# Editing a nanobody against a bacterial DUF2508 family protein

The target is a DUF2508 family protein from bacteria.

Target sequence: MIFSGKKRNPPKREEFLKNALKETQKSFENAYKGLENVDDPDLIDLFIYEINAANLRYKVLLRDIKNSETGKT

Starting nanobody, numbered sequentially along the chain: QVKLQESGGGLVQPGGSLRLSCASSVPVSSALLSGWYRQAPGKQRELVAGITGFGVALYADSVKGRFTISRDDAKNTVFLQMNSLTTEDTAVYYCNAYIWEGGSTKSYWGQGTQVTVSS

Predicted complex (target, then binder):
Amino acid sequence: MIFSGKKRNPPKREEFLKNALKETQKSFENAYKGLENVDDPDLIDLFIYEINAANLRYKVLLRDIKNSETGKT
Amino acid sequence: QVKLQESGGGLVQPGGSLRLSCASSVPVSSALLSGWYRQAPGKQRELVAGITGFGVALYADSVKGRFTISRDDAKNTVFLQMNSLTTEDTAVYYCNAYIWEGGSTKSYWGQGTQVTVSS
Repeated sequence: MIFSGKKRNPPKREEFLKNALKETQKSFENAYKGLENVDDPDLIDLFIYEINAANLRYKVLLRDIKNSETGKT
Repeated sequence: QVKLQESGGGLVQPGGSLRLSCASSVPVSSALLSGWYRQAPGKQRELVAGITGFGVALYADSVKGRFTISRDDAKNTVFLQMNSLTTEDTAVYYCNAYIWEGGSTKSYWGQGTQVTVSS
């Protein structure tokens, strides 16, 4: 490589966002699978809270994607 | 007062399709999770499909690839499209929603709609 590349919006950010969405989807699926196998009201509440945590993480990721696309700094 | 009302159940032949609807008296997007359970006679209630407030769809393994959950926020309605039905899908299908109220999760249930898959 004769010259270093110019700075630009790096592919790392796109890959980071893709990976974060994938991990969030896994969190949804894991909590939902837990909910599938329980009858105990306290365990049902536990898995619903975990789904809500994943839901909030999803909300934050969507907001970060939206802010990145509008170029706000 | 949250009210959920199912419709669209009925008798269908194996391999057929059916679409269930759940009308809600409150915005379905305000639920932590809304969706469908089912219960066959003599069996425990089992989870079928759910959709989060931001529209993430989730499925039990037994229905993945055959059933599709969706919602129409303008109509406050959750739908379950059921394809490739078998006799093992025969059950009463209940719409439910989990809503955060007063520091705890509250669950709300419809009255159920019968789905019968039979020749």

All structures and binding outcomes here are computational predictions, and none has been measured.

## Round 1: Gly50Ser and Phe54Ile

Gly50Ser with Phe54Ile, both in CDR2, ranks far worse than the starting design, which remains the current lead. In the lead, Gly50 makes a backbone hydrogen bond to the target's Tyr32, while Phe54 rests against target Asn55, Tyr58 and Lys59. Serine may crowd that close backbone approach, but the variant has no reliable pose to check.

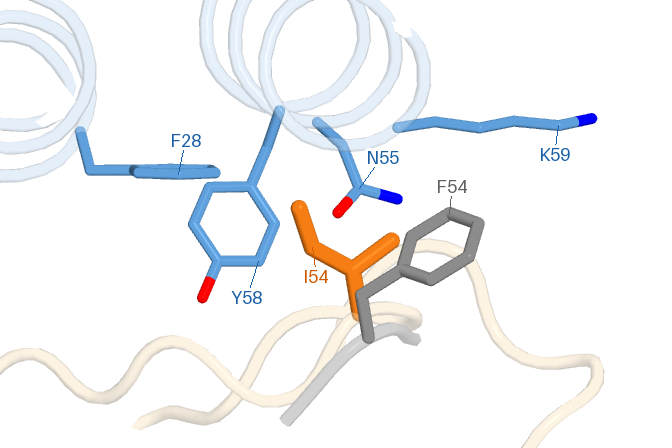
Phe54Ile (old side chain gray, new orange), overlaid on the earlier pose, with target Phe28, Asn55, Tyr58 and Lys59 in blue. These views use one predicted model apiece and draw its polar contacts as dashes; the description keeps to bonds found in a majority of the models.

## Round 2: Leu58Tyr and Trp100Ile

Together, Leu58Tyr and Trp100Ile underperform in silico and are dropped. Leu58 in CDR2 normally lies against target Phe28 and Tyr32, and Trp100 in CDR3 against target Tyr49. The model cannot place the variant with confidence, and either edit could be responsible.

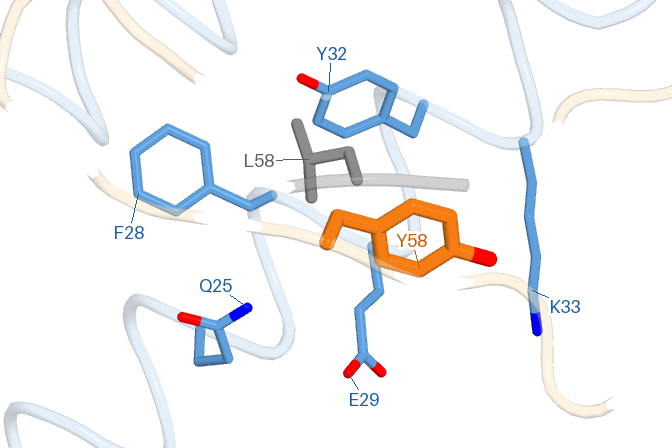
Leu58Tyr near target Phe28, Glu29 and Tyr32.

## Round 3: Phe54Leu, Tyr98His and Ser104Gly

Predicted affinity falls sharply with Phe54Leu, Tyr98His and Ser104Gly, so the lead stays. In the lead's CDR3, Tyr98 covers target Ile44 and Ile48, while Ser104 has no lasting contact. A smaller, more polar histidine may suit those isoleucines poorly, though three edits and an uncertain pose leave the cause open.

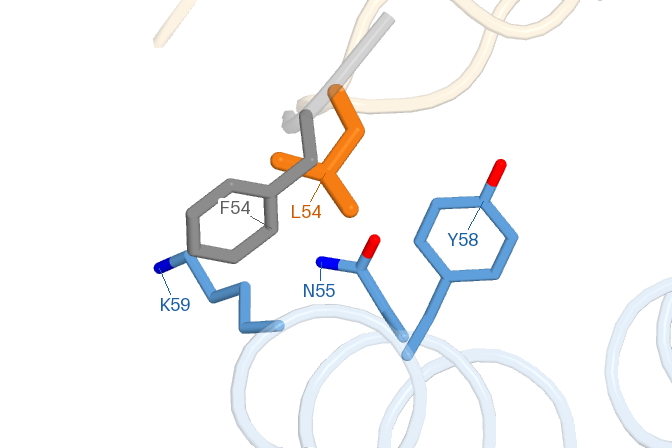
Phe54Leu beside target Asn55, Tyr58 and Lys59.

## Round 4: Val56Thr and Leu58Phe

Val56Thr plus Leu58Phe is less likely to bind, by the model, and is set aside. The lead's Val56 in CDR2 touches target Phe28 and Tyr58, sharing Phe28 with binder Leu58. No dependable pose emerges, but a hydroxyl at 56 or a rigid ring at 58 could disturb this nonpolar packing.

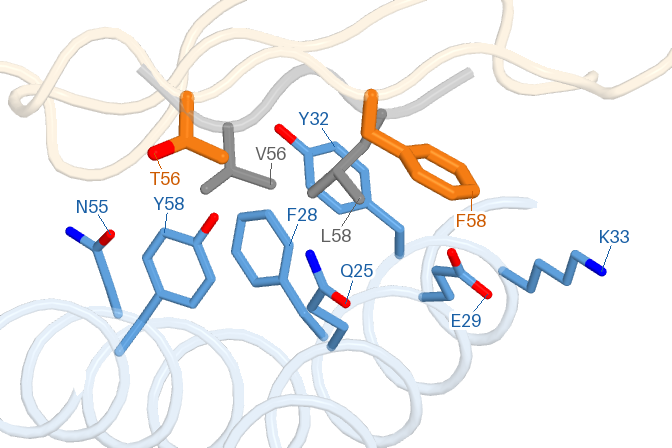
Leu58Phe and Val56Thr around target Phe28, Tyr32 and Tyr58.

## Round 5: Leu58Tyr and Tyr98Trp

Leu58Tyr and Tyr98Trp are expected to reduce affinity greatly, and neither is kept. They add bulk where the lead meets target Phe28 and Tyr32, and Ile44 and Ile48, respectively. Crowding is plausible, although the complex is too uncertain to show it.

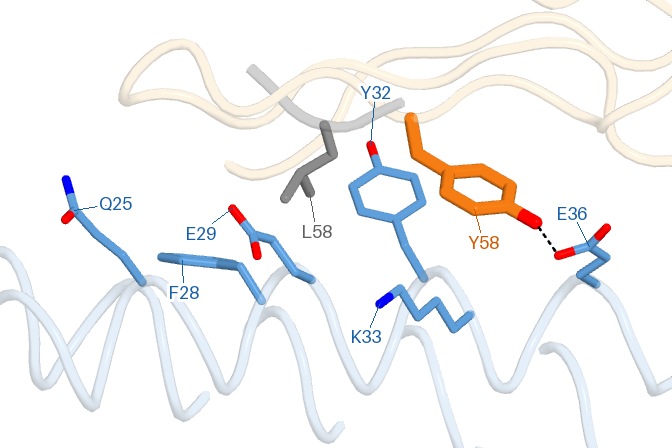
Leu58Tyr among target Phe28, Tyr32 and Glu36.

## Round 6: Leu33Ile and Gly50Arg

The design with Leu33Ile and Gly50Arg ranks far below the current lead and is discarded. Leu33 in CDR1 normally sits against target Tyr32 and Ile48. Isoleucine shifts its branch point, while arginine puts a long, charged chain where the binder's backbone meets that same tyrosine. Either might spoil the fit, and no clear pose decides between them.

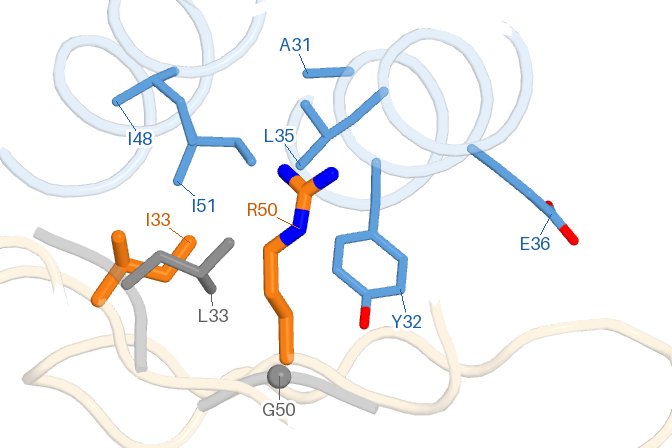
Gly50Arg and Leu33Ile, overlaid on the earlier pose, near target Tyr32, Leu35 and Ile48.

## Round 7: Phe54Trp

Phe54Trp alone lowers predicted affinity, leaving the lead unchanged. The variant's placement is unresolved, but the larger ring may fit less well than phenylalanine against target Asn55, Tyr58 and Lys59.

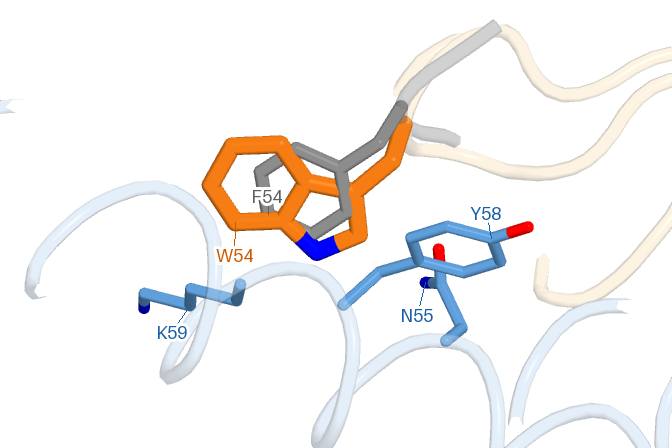
Phe54Trp next to target Asn55, Tyr58 and Lys59.

## Round 8: Leu58Phe and Tyr98Gly

Leu58Phe paired with Tyr98Gly underperforms badly in silico and is not carried forward. Glycine removes the ring that covered target Ile44 and Ile48, probably a costly loss of hydrophobic contact. The model settles on no pose, however, and the edit at 58 may contribute.

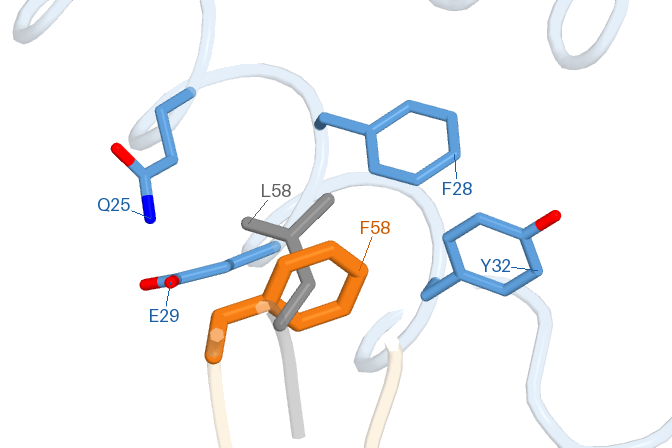
Leu58Phe with target Phe28, Glu29 and Tyr32.

## Round 9: Thr52Val and Thr105Val

With Thr52Val and Thr105Val, the nanobody is much less likely to bind, by the model, so the lead holds. Thr52 in CDR2 touches target Phe28 and hydrogen-bonds to target Asn55, while Thr105 in CDR3 leans on target Ile48. Valine keeps threonine's shape but lacks its hydroxyl, which plausibly matters more at 52. There is no trustworthy pose to confirm this.

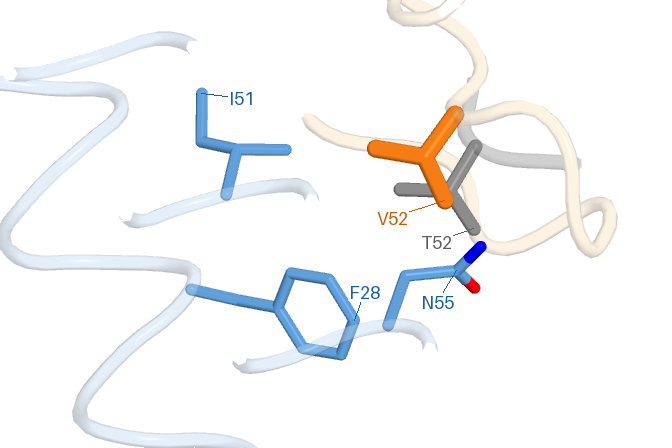
Thr52Val near target Phe28, Ile51 and Asn55.

## Round 10: Thr52Trp and Gly53Ser

Thr52Trp and Gly53Ser bring a steep drop in predicted affinity and are left behind. Tryptophan replaces the small hydrogen-bonding partner of target Asn55 with a large ring. Gly53 has no steady target contact, but may help CDR2 turn. With the binding mode unclear, both explanations are tentative.

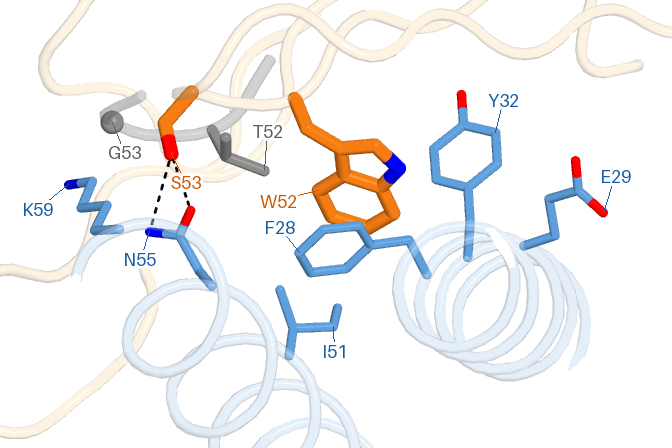
Thr52Trp and Gly53Ser near target Phe28, Ile51 and Asn55.

## Round 11: Gly50Ile, Val56Phe and Leu58Tyr

Gly50Ile, Val56Phe and Leu58Tyr together rank far worse, and the lead is retained. All three enlarge CDR2 residues that face target Phe28, Tyr32 or Tyr58. The variant cannot be placed reliably, but that aromatic surface may leave little room for extra bulk.

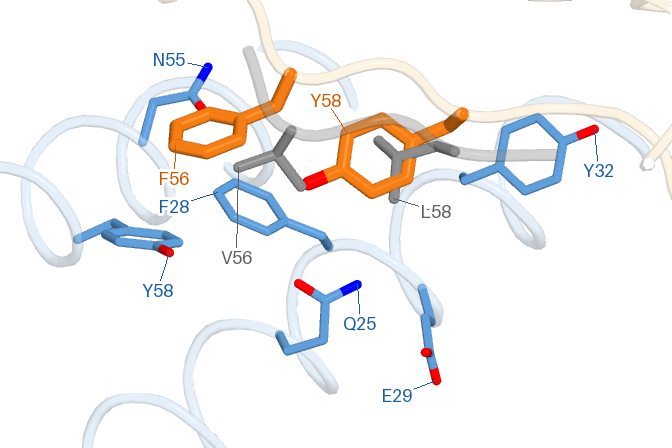
Leu58Tyr and Val56Phe by target Phe28, Tyr32 and Tyr58.

## Round 12: Ala57Pro

Ala57Pro is expected to reduce affinity and is not adopted. This CDR2 alanine only grazes target Gln25, and the variant has no firm pose, so contacts explain little. Proline might distort the backbone between binder Val56 and Leu58.

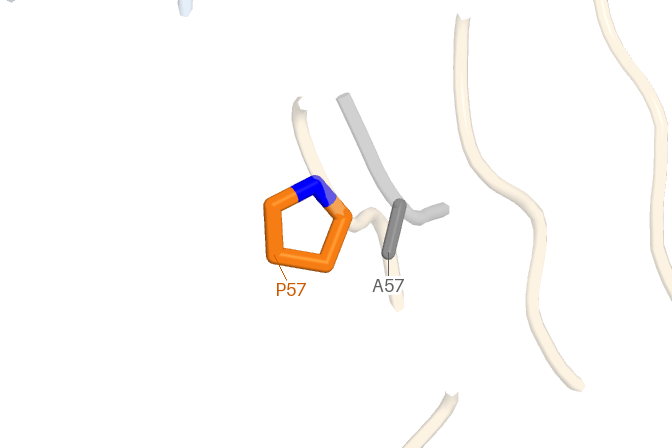
Ala57Pro, with no target residue close enough to draw.

## Round 13: Tyr59Ser

Tyr59Ser underperforms the current lead in silico and is dropped. Tyr59, at the end of CDR2, merely brushes target Tyr32, and the variant's pose is uncertain. The contacts do not account for the result, though the ring may support the nanobody's own fold.

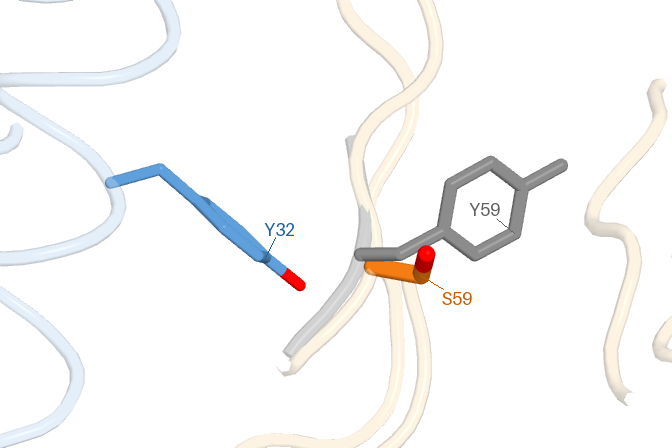
Tyr59Ser, overlaid on the earlier pose, with target Tyr32.

## Round 14: Phe54Met, Val56Gly and Thr105Ser

Predicted affinity falls a long way with Phe54Met, Val56Gly and Thr105Ser, so none is kept. All three trim side chains that touch the target, with glycine removing the one against target Phe28 and Tyr58 entirely. Lost packing is a reasonable guess, but the model offers no convincing complex.

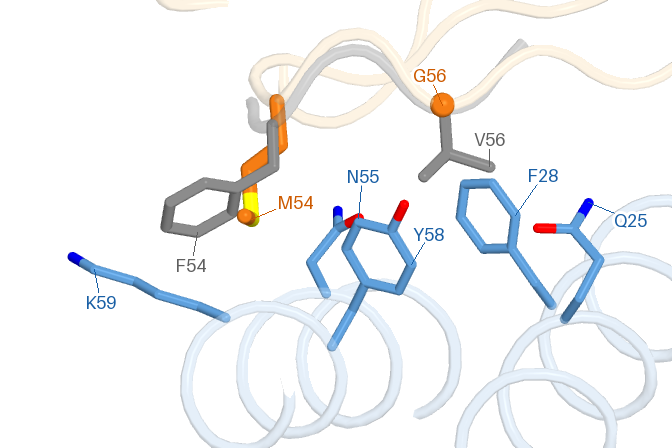
Phe54Met and Val56Gly near target Phe28, Asn55, Tyr58 and Lys59.

## Round 15: Phe54Val and Thr105Val

Phe54Val with Thr105Val outperforms the starting design in silico and becomes the current lead. Val54 keeps phenylalanine's contacts with target Asn55, Tyr58 and Lys59, so a ring seems unnecessary there. Val105 still touches target Ile48 and now reaches Tyr49, a patch that should welcome a methyl in place of a hydroxyl. Binder Leu33 also picks up target Ile51.

Neither edit can take sole credit. Still, Thr105Val also appeared in round 9, which points toward Thr52Val as the liability there.

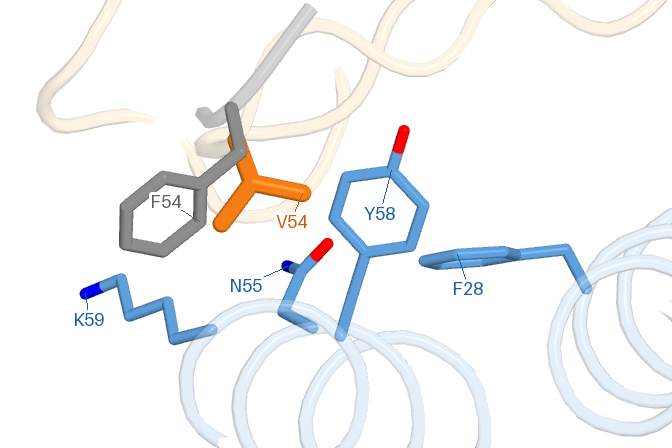
Phe54Val with target Phe28, Asn55, Tyr58 and Lys59.

## Round 16: Trp100Ile, Ser104Arg and Ser107Thr

The CDR3 edits Trp100Ile, Ser104Arg and Ser107Thr are expected to enhance affinity, and all three join the lead. Ile100 touches target Ile48 as well as the Tyr49 that tryptophan contacted. Where Ser104 had no stable partner, Arg104 forms salt bridges with target Asp42 and Asp45, matching a positive charge to an acidic patch. Position 107 goes from no steady contact to just skimming target Ile44.

Elsewhere, binder Gly103 and Leu47 gain backbone hydrogen bonds to target Tyr49 and Glu36, respectively. Binder Tyr98 picks up target Leu35 as Leu47 lets go of it, and binder Leu33 loses target Ile51. The salt bridges are an appealing explanation, but the edits were not tested separately.

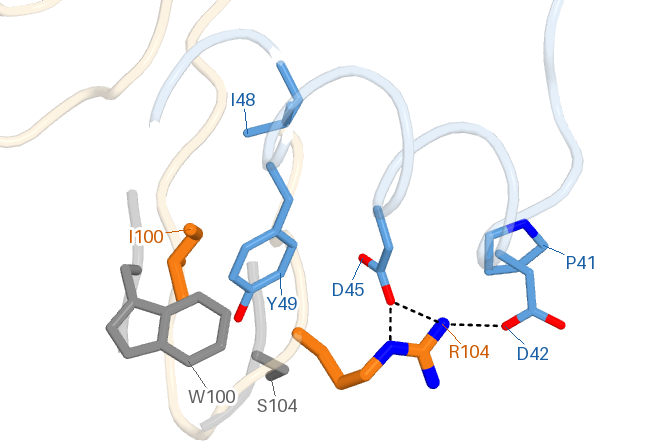
Trp100Ile and Ser104Arg near target Asp42, Asp45, Ile48 and Tyr49.

## Round 17: Leu32Glu

Predicted affinity rises with Leu32Glu in CDR1, making this variant the current lead. Glutamate preserves leucine's packing against target Ile48 and Asn52. It adds hydrogen bonds to target Asn52 and Asn55, including a backbone bond with Asn55, and binder Ile100 now reaches Asn52 too. Glutamate likely suits this spot because its carbon stem can lie against isoleucine while its carboxylate accepts hydrogen bonds from the asparagine amides.

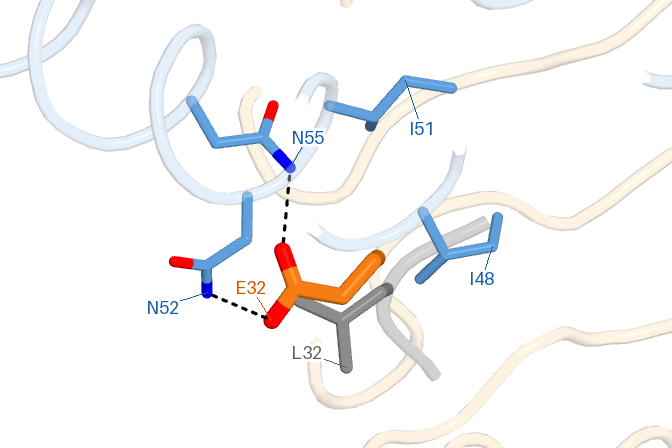
Leu32Glu among target Ile48, Ile51, Asn52 and Asn55.

## Round 18: Val105Phe

Val105Phe ranks far worse, and valine stays. In the current lead, Val105 nestles against target Ile44, Asp45 and Ile48, with a backbone hydrogen bond to Asp45. Phenylalanine touches only Ile48 and Tyr49 and loses that bond, while binder Ile100 loses its hold on both residues. The ring appears to displace its neighbor and disrupt how CDR3 sits.

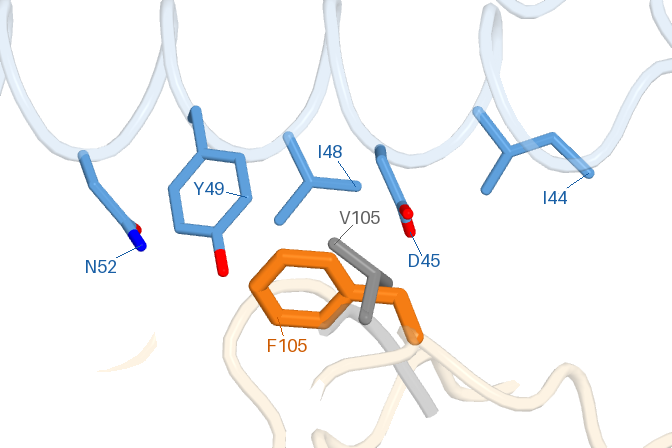
Val105Phe near target Ile44, Asp45, Ile48 and Tyr49.

## Round 19: Leu58Trp

Leu58Trp makes binding less likely, by the model, and is not kept. Leucine contacts target Phe28, Glu29 and Tyr32, whereas tryptophan retains only Tyr32. Framework residue Ala49 also loses its backbone hydrogen bond to that tyrosine. The ring is probably too bulky, consistent with the lower ranking of every variant carrying phenylalanine or tyrosine here.

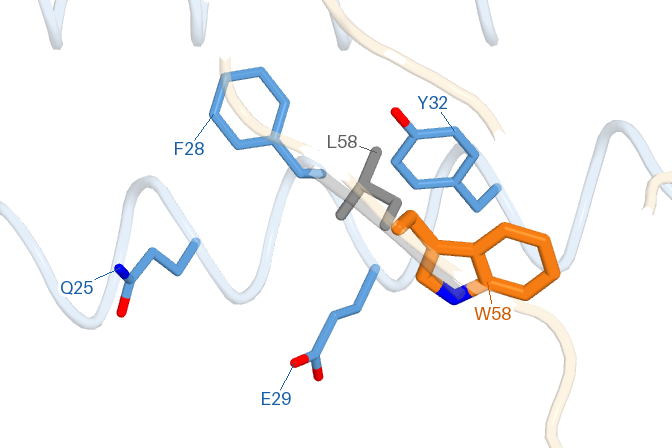
Leu58Trp beside target Gln25, Phe28, Glu29 and Tyr32.

## The final design

The best design comes from round 17 and carries Leu32Glu, Phe54Val, Trp100Ile, Ser104Arg, Thr105Val and Ser107Thr. It ranks far better than the start, with a confidently predicted interface.

Final sequence: QVKLQESGGGLVQPGGSLRLSCASSVPVSSAELSGWYRQAPGKQRELVAGITGVGVALYADSVKGRFTISRDDAKNTVFLQMNSLTTEDTAVYYCNAYIIEGGRVKTYWGQGTQVTVSS

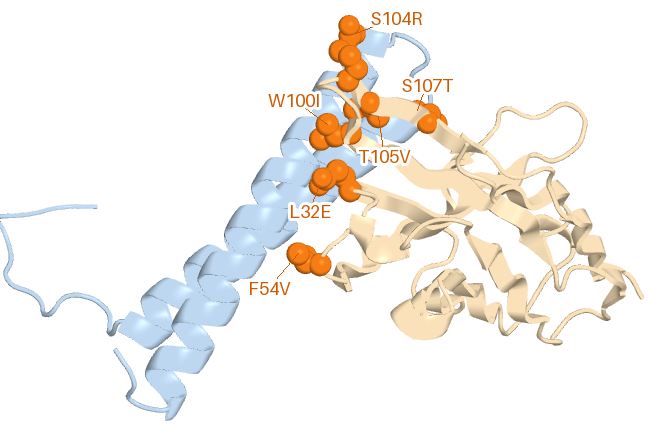
The final complex, with the target pale blue, the binder pale orange and the side chains that differ from the start as orange spheres.

## What this target wants from a binder

The predictions favor compact side chains against the target's mostly helical site. Around target Phe28, Tyr32 and Tyr58, that means binder Val54, Val56 and Leu58, with Thr52 supplying a hydrogen bond to target Asn55. Binder Ala49 and Gly50 make backbone bonds to target Tyr32, and every variant that replaced Gly50 ranked far worse, though always alongside other edits.

The target's hydrophobic stretch of Ile44, Ile48, Tyr49 and Ile51 is best covered, in these models, by binder Leu33, Tyr98, Ile100 and Val105. Its polar residues favor matched partners: binder Glu32 for Asn52 and Asn55, and binder Arg104 for Asp42 and Asp45. The framework contributes too, with Arg45 pairing with target Asp39, Tyr37 bonding to the backbone of target Leu35, and Leu47 meeting target Tyr32 and Glu36.

The clearest things to avoid, each tested alone, are tryptophan at binder position 54 or 58, phenylalanine at 105, proline at 57 and serine at 59. Combined edits also argue, less firmly, against replacing Thr52, Val56 or Tyr98. Overall, the predictions favor close nonpolar packing and well-placed polar groups over added aromatic bulk.